# Side-chain changes in a minibinder against a 2Fe-2S ferredoxin

The target is a 2Fe-2S ferredoxin from Alphaproteobacteria.

Target sequence: MHPPIHLRPHHLLCILNHIGKGYSEAFTRNMTDILEQINQGEADIYLDYGADAICAPRLCDKDDTTCDCLESRITDRDNQALADFERFPEFALFKIGNRFRLTKALINRMRDVYKTQSIRTACKGCEWYDLCTEISQNGYKGTLLK

Starting binder sequence: SEEFRRGISEALDRLAAALGYSPEEREEVRRAAADWLFDNAGMPGRSEREVLDAGRLYLEKRKRLAQ

Predicted complex (target, then binder):
Amino acid sequence: MHPPIHLRPHHLLCILNHIGKGYSEAFTRNMTDILEQINQGEADIYLDYGADAICAPRLCDKDDTTCDCLESRITDRDNQALADFERFPEFALFKIGNRFRLTKALINRMRDVYKTQSIRTACKGCEWYDLCTEISQNGYKGTLLK
Amino acid sequence: SEEFRRGISEALDRLAAALGYSPEEREEVRRAAADWLFDNAGMPGRSEREVLDAGRLYLEKRKRLAQ
């Protein structure tokens, strides 16, 4: 039995482009561990608002606006991601409170849609926006999520 | 397997009819929902009910978006 990985909605987008570099070694190690679990194909995602596996409280317990310290602003990004997902039947399981598996087929579909810019409302204003655009336009080379 | 996949496909057809898909649409949407369910493999270890609940969500969203 594998416990689910708790993720918030807009982090479904962030994981598509993660290349093993981040704000700190602790953040990067945590992200790598999460993505390895997803890649093994044996853990479900539980989609919910609030701090999640990526933004563990200790990694984001000071005044850091790039993780989970801005609950209202972060929630707005989650709602923007959910609204974008609503336009695609293939993302029907991306609802708050749902439990689902991120399969290779689903990840590939997300990447196909992501590179068209059609689900990136939540990404606007992120300091990594241009990097993620480059990664998505270059075949997602170097990304850790398989 | 093949029996499980066939049972799911038949149930999806009934779901499509119940959701108000026209006869002209039903085979296409049944096929699309089945392909989506089976290609995702995201339902490993899930019961028939859980798989069909996911199929219902897909069919409901697809119908809403076609409006």
């Amino acid at each position: 039995m594998h416990p689910p990985i708790h993720l918030r909605p807009h982090h479904l987008l962030c994981i598509l482009n993660h290349i093993g570099k981040g704000y700190s070694e602790a953040f990067t190690r945590n992200m790598t561990d999460i993505l390895e679990q997803i890649n093994q194909g044996e853990a479900d995602i539980y989609l919910d608002y609030g701090a999640d596996a990526i933004c563990a409280p200790r990694l984001c317990d000071k005044d850091d606006t790039t993780c989970d310290c801005l609950e209202s602003r972060i929630t707005d990004r989650d709602n923007q991601a959910l609204a974008d997902f609503e336009r695609f039947p293939e993302f029907a399981l991306f609802k708050i409170g749902n439990r689902f598996r991120l399969t290779k087929a689903l990840i590939n579909r997300m990447r196909d849609v992501y590179k068209t810019q059609s689900i990136r409302t939540a990404c606007k204003g992120c300091e990594w926006y241009d990097l993620c655009t480059e990664i998505s336009q270059n075949g997602y080379k170097g990304t850790l999520l398989k | 397997s093949e029996e499980f996949r066939r049972g799911i496909s038949e149930a999806l057809d009934r779901l499509a009819a119940a959701l108000g898909y026209s006869p002209e649409e039903r085979e296409e949407v049944r096929r699309a929902a089945a392909d989506w369910l089976f290609d995702n493999a995201g339902m490993p270890g899930r019961s028939e009910r859980e798989v069909l609940d996911a199929g219902r969500l897909y069919l409901e969203k697809r119908k809403r978006l076609a409006q």

All structures and outcomes described here are computational predictions, and none has been measured by experiment.

## The faces of binder helices 2 and 3

The first mutant carries W36F in helix 2 and is compared with the template, the best design so far, which at this point is the starting binder. W36 lies against target E90 and L93 and hydrogen-bonds to the backbone of E90. Predicted affinity is lower, and the change is dropped. No reliable binding mode emerges, perhaps because phenylalanine lacks both the breadth of the indole ring and its NH donor.

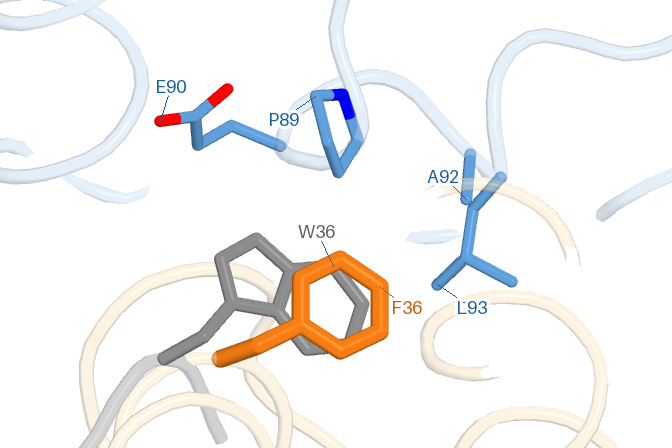
W36F beside target P89, E90, A92 and L93, with the old side chain in gray, the new one in orange and target residues in blue. Dashes in these pictures mark polar contacts in a single prediction; the description keeps to bonds found in a majority of the models.

In helix 3, Y58F removes the hydroxyl from a ring that rests on target P89. This mutant has lower predicted affinity, so the template keeps Y58. F58 still rests on P89, and the contacts do not explain the loss.

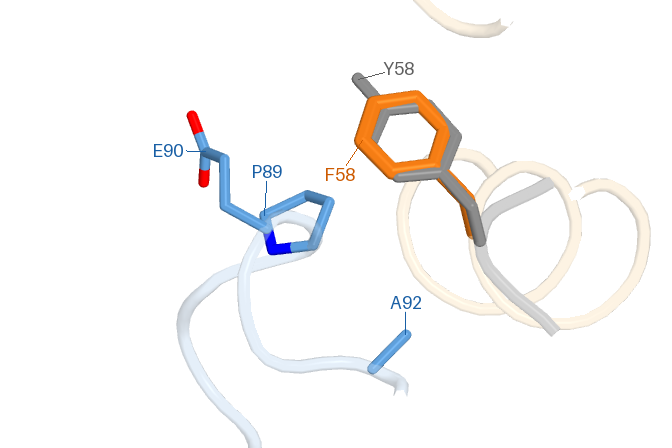
Y58F with target P89, E90 and A92.

Y58M and K61E come together. Y58 covers target P89, while K61 touches E86, P89 and A92, forming a salt bridge with E86 and lying near the like-charged K95. Predicted affinity is much lower, and both changes are discarded. The binder's placement becomes uncertain. Losing the ring and bringing an acid close to E86 are both plausible causes, which this mutant cannot separate.

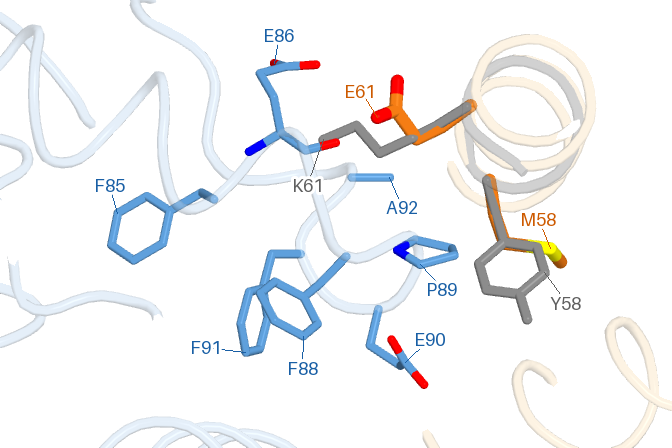
K61E and Y58M, laid onto the template's pose, near target E86, P89 and A92.

D39Y replaces a helix 2 aspartate that only grazes target A105. The mutant is rejected with far lower predicted affinity. It has no dependable pose, and so faint an original contact gives little clue to the reason.

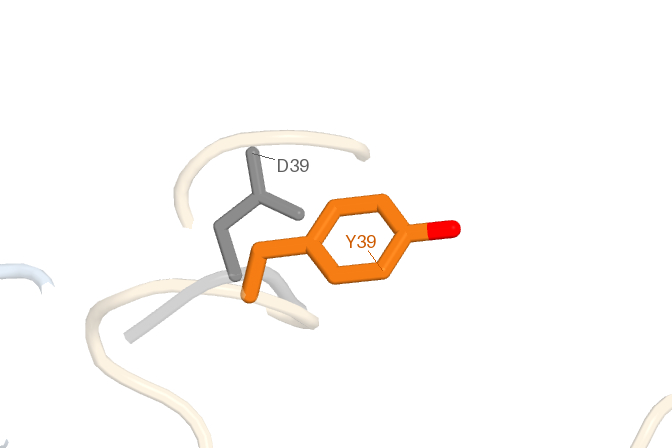
D39Y laid onto the template's pose, with no target residue close enough to be drawn.

## The loop between the helices

G42W puts a large ring on a loop glycine that brushes target R101 and T103. Predicted affinity is lower, and glycine stays. W42 finds no lasting partner; binder N40 trades its backbone hydrogen bond to T103 for another bond to that residue, and binder M43 settles against R101. The loop may be rearranging to accommodate a side chain.

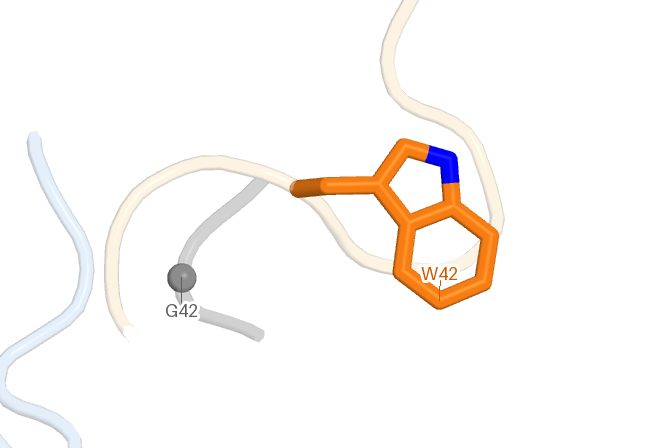
G42W, with the old binder laid onto the new pose and no target residue near enough to show.

R46Q neutralizes the loop arginine that forms a salt bridge with target D44. The result is lower predicted affinity, and the template stands. Q46 makes no persistent contact. Binder G42 gains a backbone-to-backbone hydrogen bond with target R101, and binder P44 meets F100, but these apparently do not repay the lost charge pair.

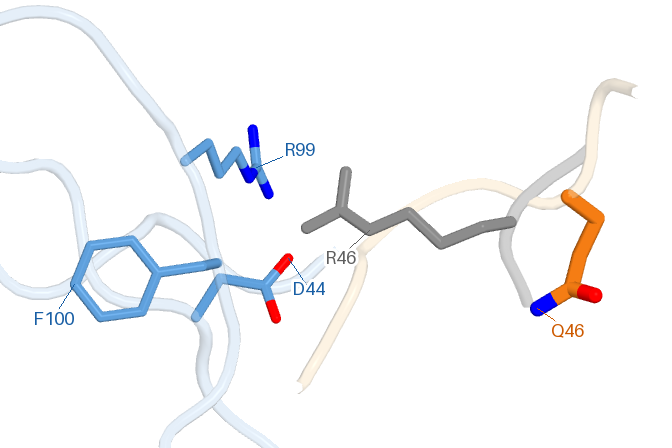
R46Q with target D44, R99 and F100.

R46Y exchanges the same partner of target D44 for an aromatic residue. Predicted affinity is again lower, and R46 is retained. The complex cannot be modelled with confidence, which is consistent with a need for positive charge opposite D44.

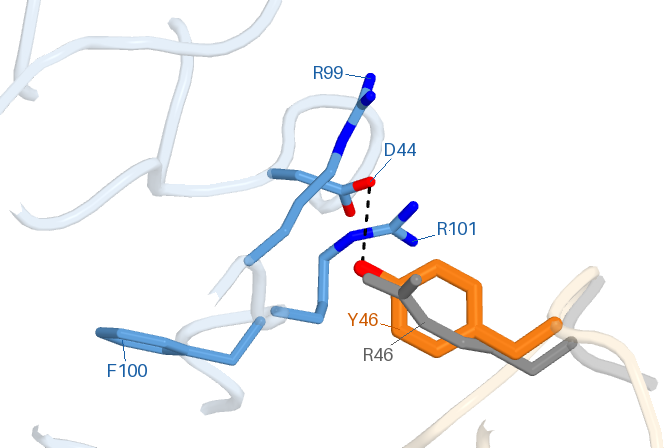
R46Y with target D44, R99, F100 and R101.

P44N alters a binder loop proline that has no stable contact with the target. Predicted affinity is much higher, and this mutant becomes the template. N44 has no stable contact either, so the gain is presumably indirect. Releasing proline's backbone constraint may let the loop take a more suitable shape.

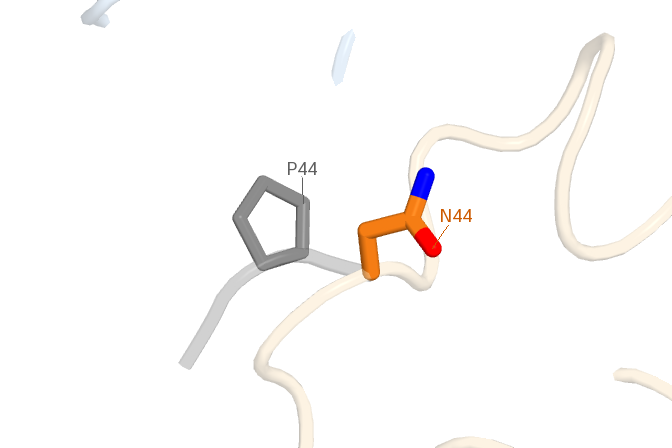
P44N, with the old binder laid onto the new pose and no target residue within drawing distance.

## Helix 3 and the neighboring loop

R62M changes a helix 3 arginine that, in the current template, only skims target P89. The mutant shows far lower predicted affinity and is set aside. M62 actually packs against P89, so added contact is no guarantee of improvement. Arginine's charge may matter near this acidic stretch of the target, although no salt bridge supports that idea.

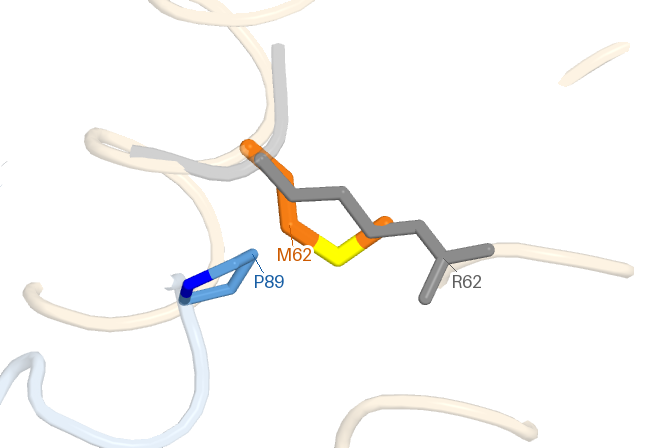
R62M beside target P89.

Further along the helix, R64I replaces an arginine that pairs with target E86. Predicted affinity is lower, leaving the template unchanged. I64 does not engage the target, and binder K61 loses its packing on A92. The likely cost is the salt bridge, which may also help seat this end of the helix.

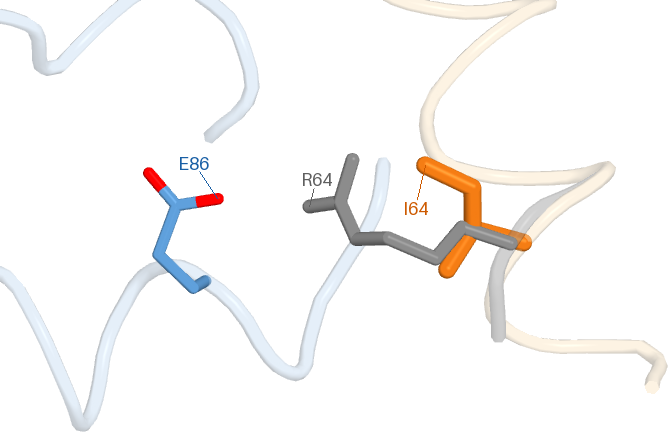
R64I beside target E86.

G42Y introduces tyrosine at the loop glycine, now in marginal contact with target T103 alone. Predicted affinity is much lower, and the change is not kept. No trustworthy pose is found. Taken with G42W, this suggests that the loop needs glycine's flexibility or has no room for a large ring.

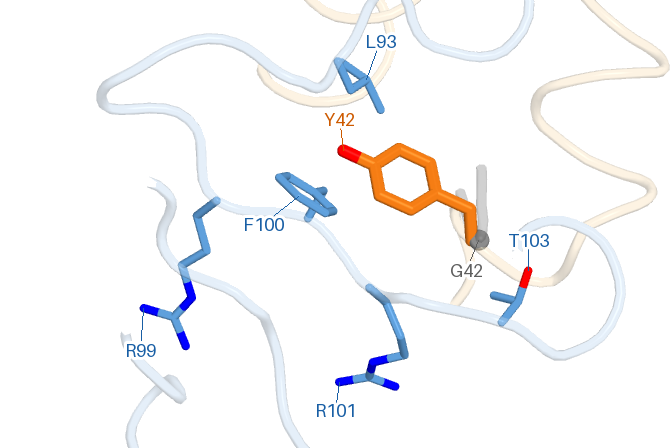
G42Y among target L93, R99, F100, R101 and T103.

The next mutant combines L57F and R62H in helix 3. L57 lightly touches target A92, L93, K95 and N98, and R62 just reaches P89. With predicted affinity far lower, neither change is carried forward. The binding mode is unresolved; crowding at 57, loss of the arginine at 62, or both could be responsible.

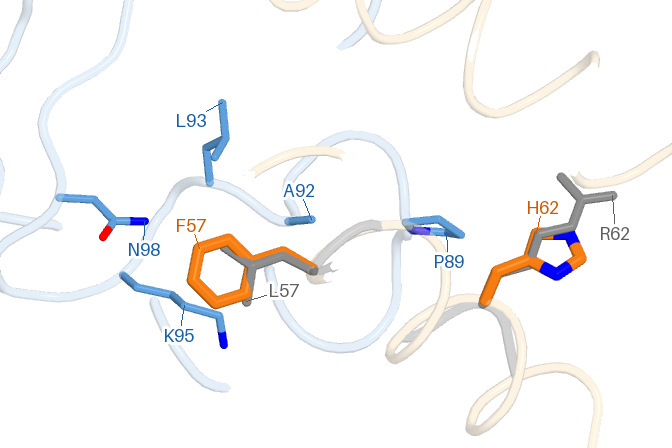
L57F and R62H with target P89, A92, L93, K95 and N98.

Y58L substitutes a branched aliphatic side chain for the ring on target P89. Its predicted affinity is much lower, and the template keeps tyrosine. The mutant cannot be placed reliably. Proline often stacks well on flat aromatic faces, which could explain why leucine fares worse than phenylalanine did.

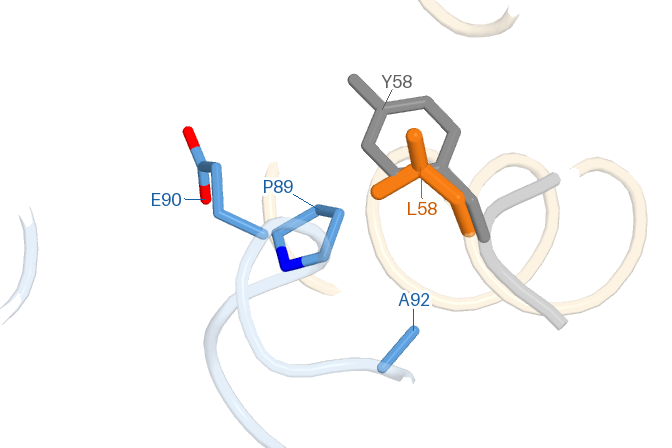
Y58L, laid onto the template's pose, near target P89, E90 and A92.

R46I changes the loop arginine, which bridges to target D44 and now also lies near the positive R101. Predicted affinity is far lower, so arginine remains. The mutant has no well-defined pose. As with glutamine and tyrosine, the missing charge pair is the probable cause, and it seems to outweigh any relief of repulsion from R101.

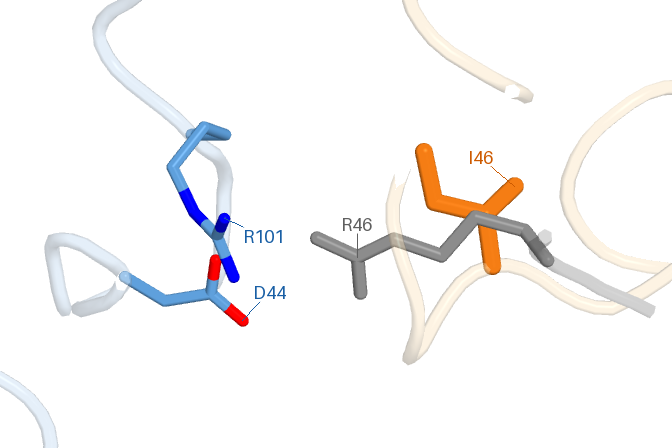
R46I, laid onto the template's pose, with target D44 and R101.

## Contacts around target T103 and P89

N40L in helix 2 is paired with Y58F in helix 3. N40 hydrogen-bonds through its backbone to target T103, and Y58 sits on P89. Predicted affinity is higher, and the template takes both changes. L40 preserves the backbone bond and adds packing against E90, A105, L106 and R109, while F58 stays on P89. Since Y58F alone was unfavorable in the starting binder, leucine filling a partly nonpolar patch is the likelier source of the gain, but N40L is never tested alone.

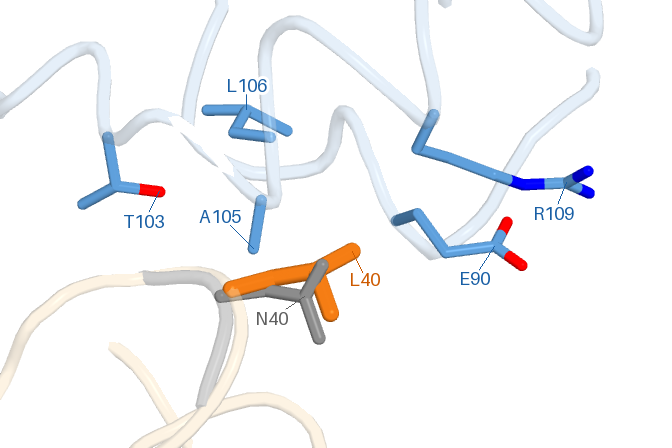
N40L with target E90, T103, A105, L106 and R109.

K61R changes the lysine that lies along target E86, P89 and A92 and forms a salt bridge with E86. This gives higher predicted affinity and a new template. R61 retains those contacts, adds packing on F88, and hydrogen-bonds to the backbones of F85, F88 and F91. Its guanidinium group can donate to several carbonyls at once, which probably compensates for the nearby positive charge of target K95.

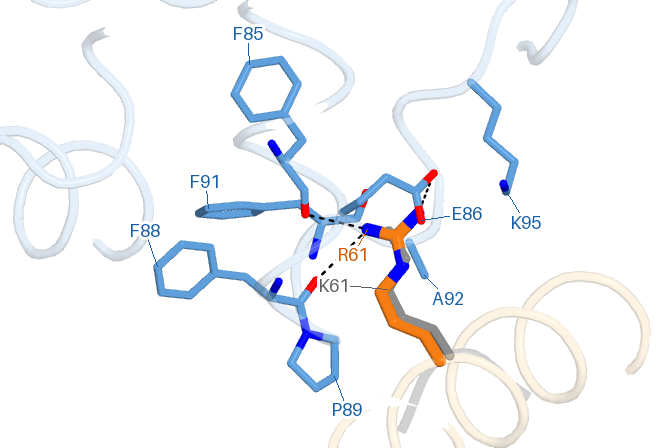
R61 in place of K61, among target F85, E86, F88, P89, F91, A92 and K95.

R46Q and R62H are applied together. R46 pairs with target D44 close to R101, and R62 in this template packs on P89. Predicted affinity is much lower, and both arginines stay. No convincing pose results. Each position has already done poorly without arginine, so both changes may contribute.

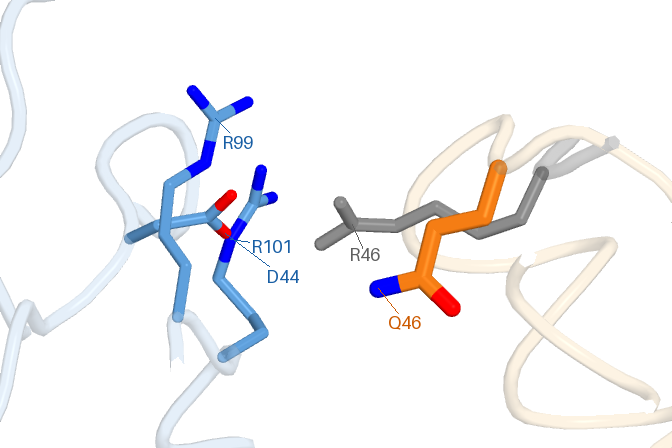
R46Q, laid onto the template's pose, with target D44, R99 and R101.

L65Y enlarges a leucine near the end of helix 3 that nestles against target R87, F88 and P89. Predicted affinity is lower, and leucine is kept. Y65 touches E86 and R87 but leaves F88 and P89, suggesting that the longer ring does not fit where leucine sits.

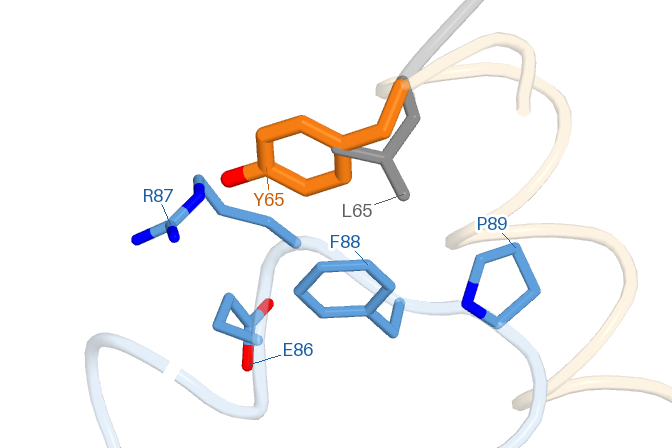
L65Y with target E86, R87, F88 and P89.

## The resulting interface

The best design is the K61R mutant, which also carries P44N, N40L and Y58F. Its predicted affinity is far higher than that of the starting binder, and its interface is modelled with confidence.

Final binder sequence: SEEFRRGISEALDRLAAALGYSPEEREEVRRAAADWLFDLAGMNGRSEREVLDAGRLFLERRKRLAQ

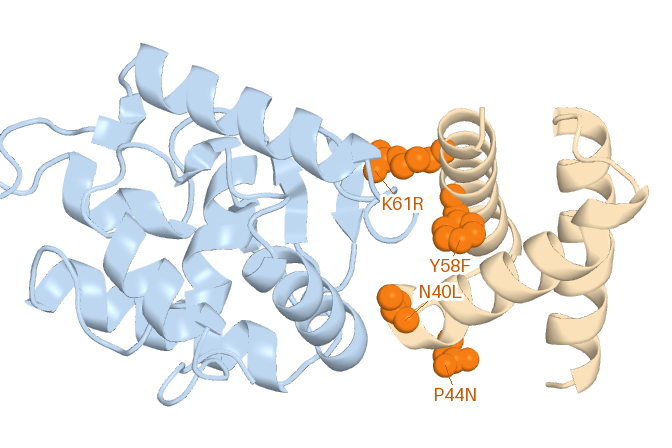
The whole final complex, with the target in pale blue, the binder in pale orange and side chains that differ from the start as orange spheres.

The predictions favor a binder that covers target F85 to L93 with both packing and hydrogen bonds. On the binder, this means tryptophan at 36 for E90 and L93, an aromatic ring at 58 for P89, and leucine at 65 for R87, F88 and P89. Leucine at 40 appears to suit the adjoining A105 and L106 patch while keeping the backbone bond to T103.

Arginine is favored at binder position 46 for target D44, at 64 for E86, and at 61 for both E86 and the backbone around it. It is also preferred at 62, for less evident reasons. In the loop, the predictions favor glycine at 42 and asparagine over proline at 44. They argue against removing these positive charges, shrinking the ring at 36, placing an aliphatic side chain at 58, or adding large aromatic residues at 39, 42 or 65.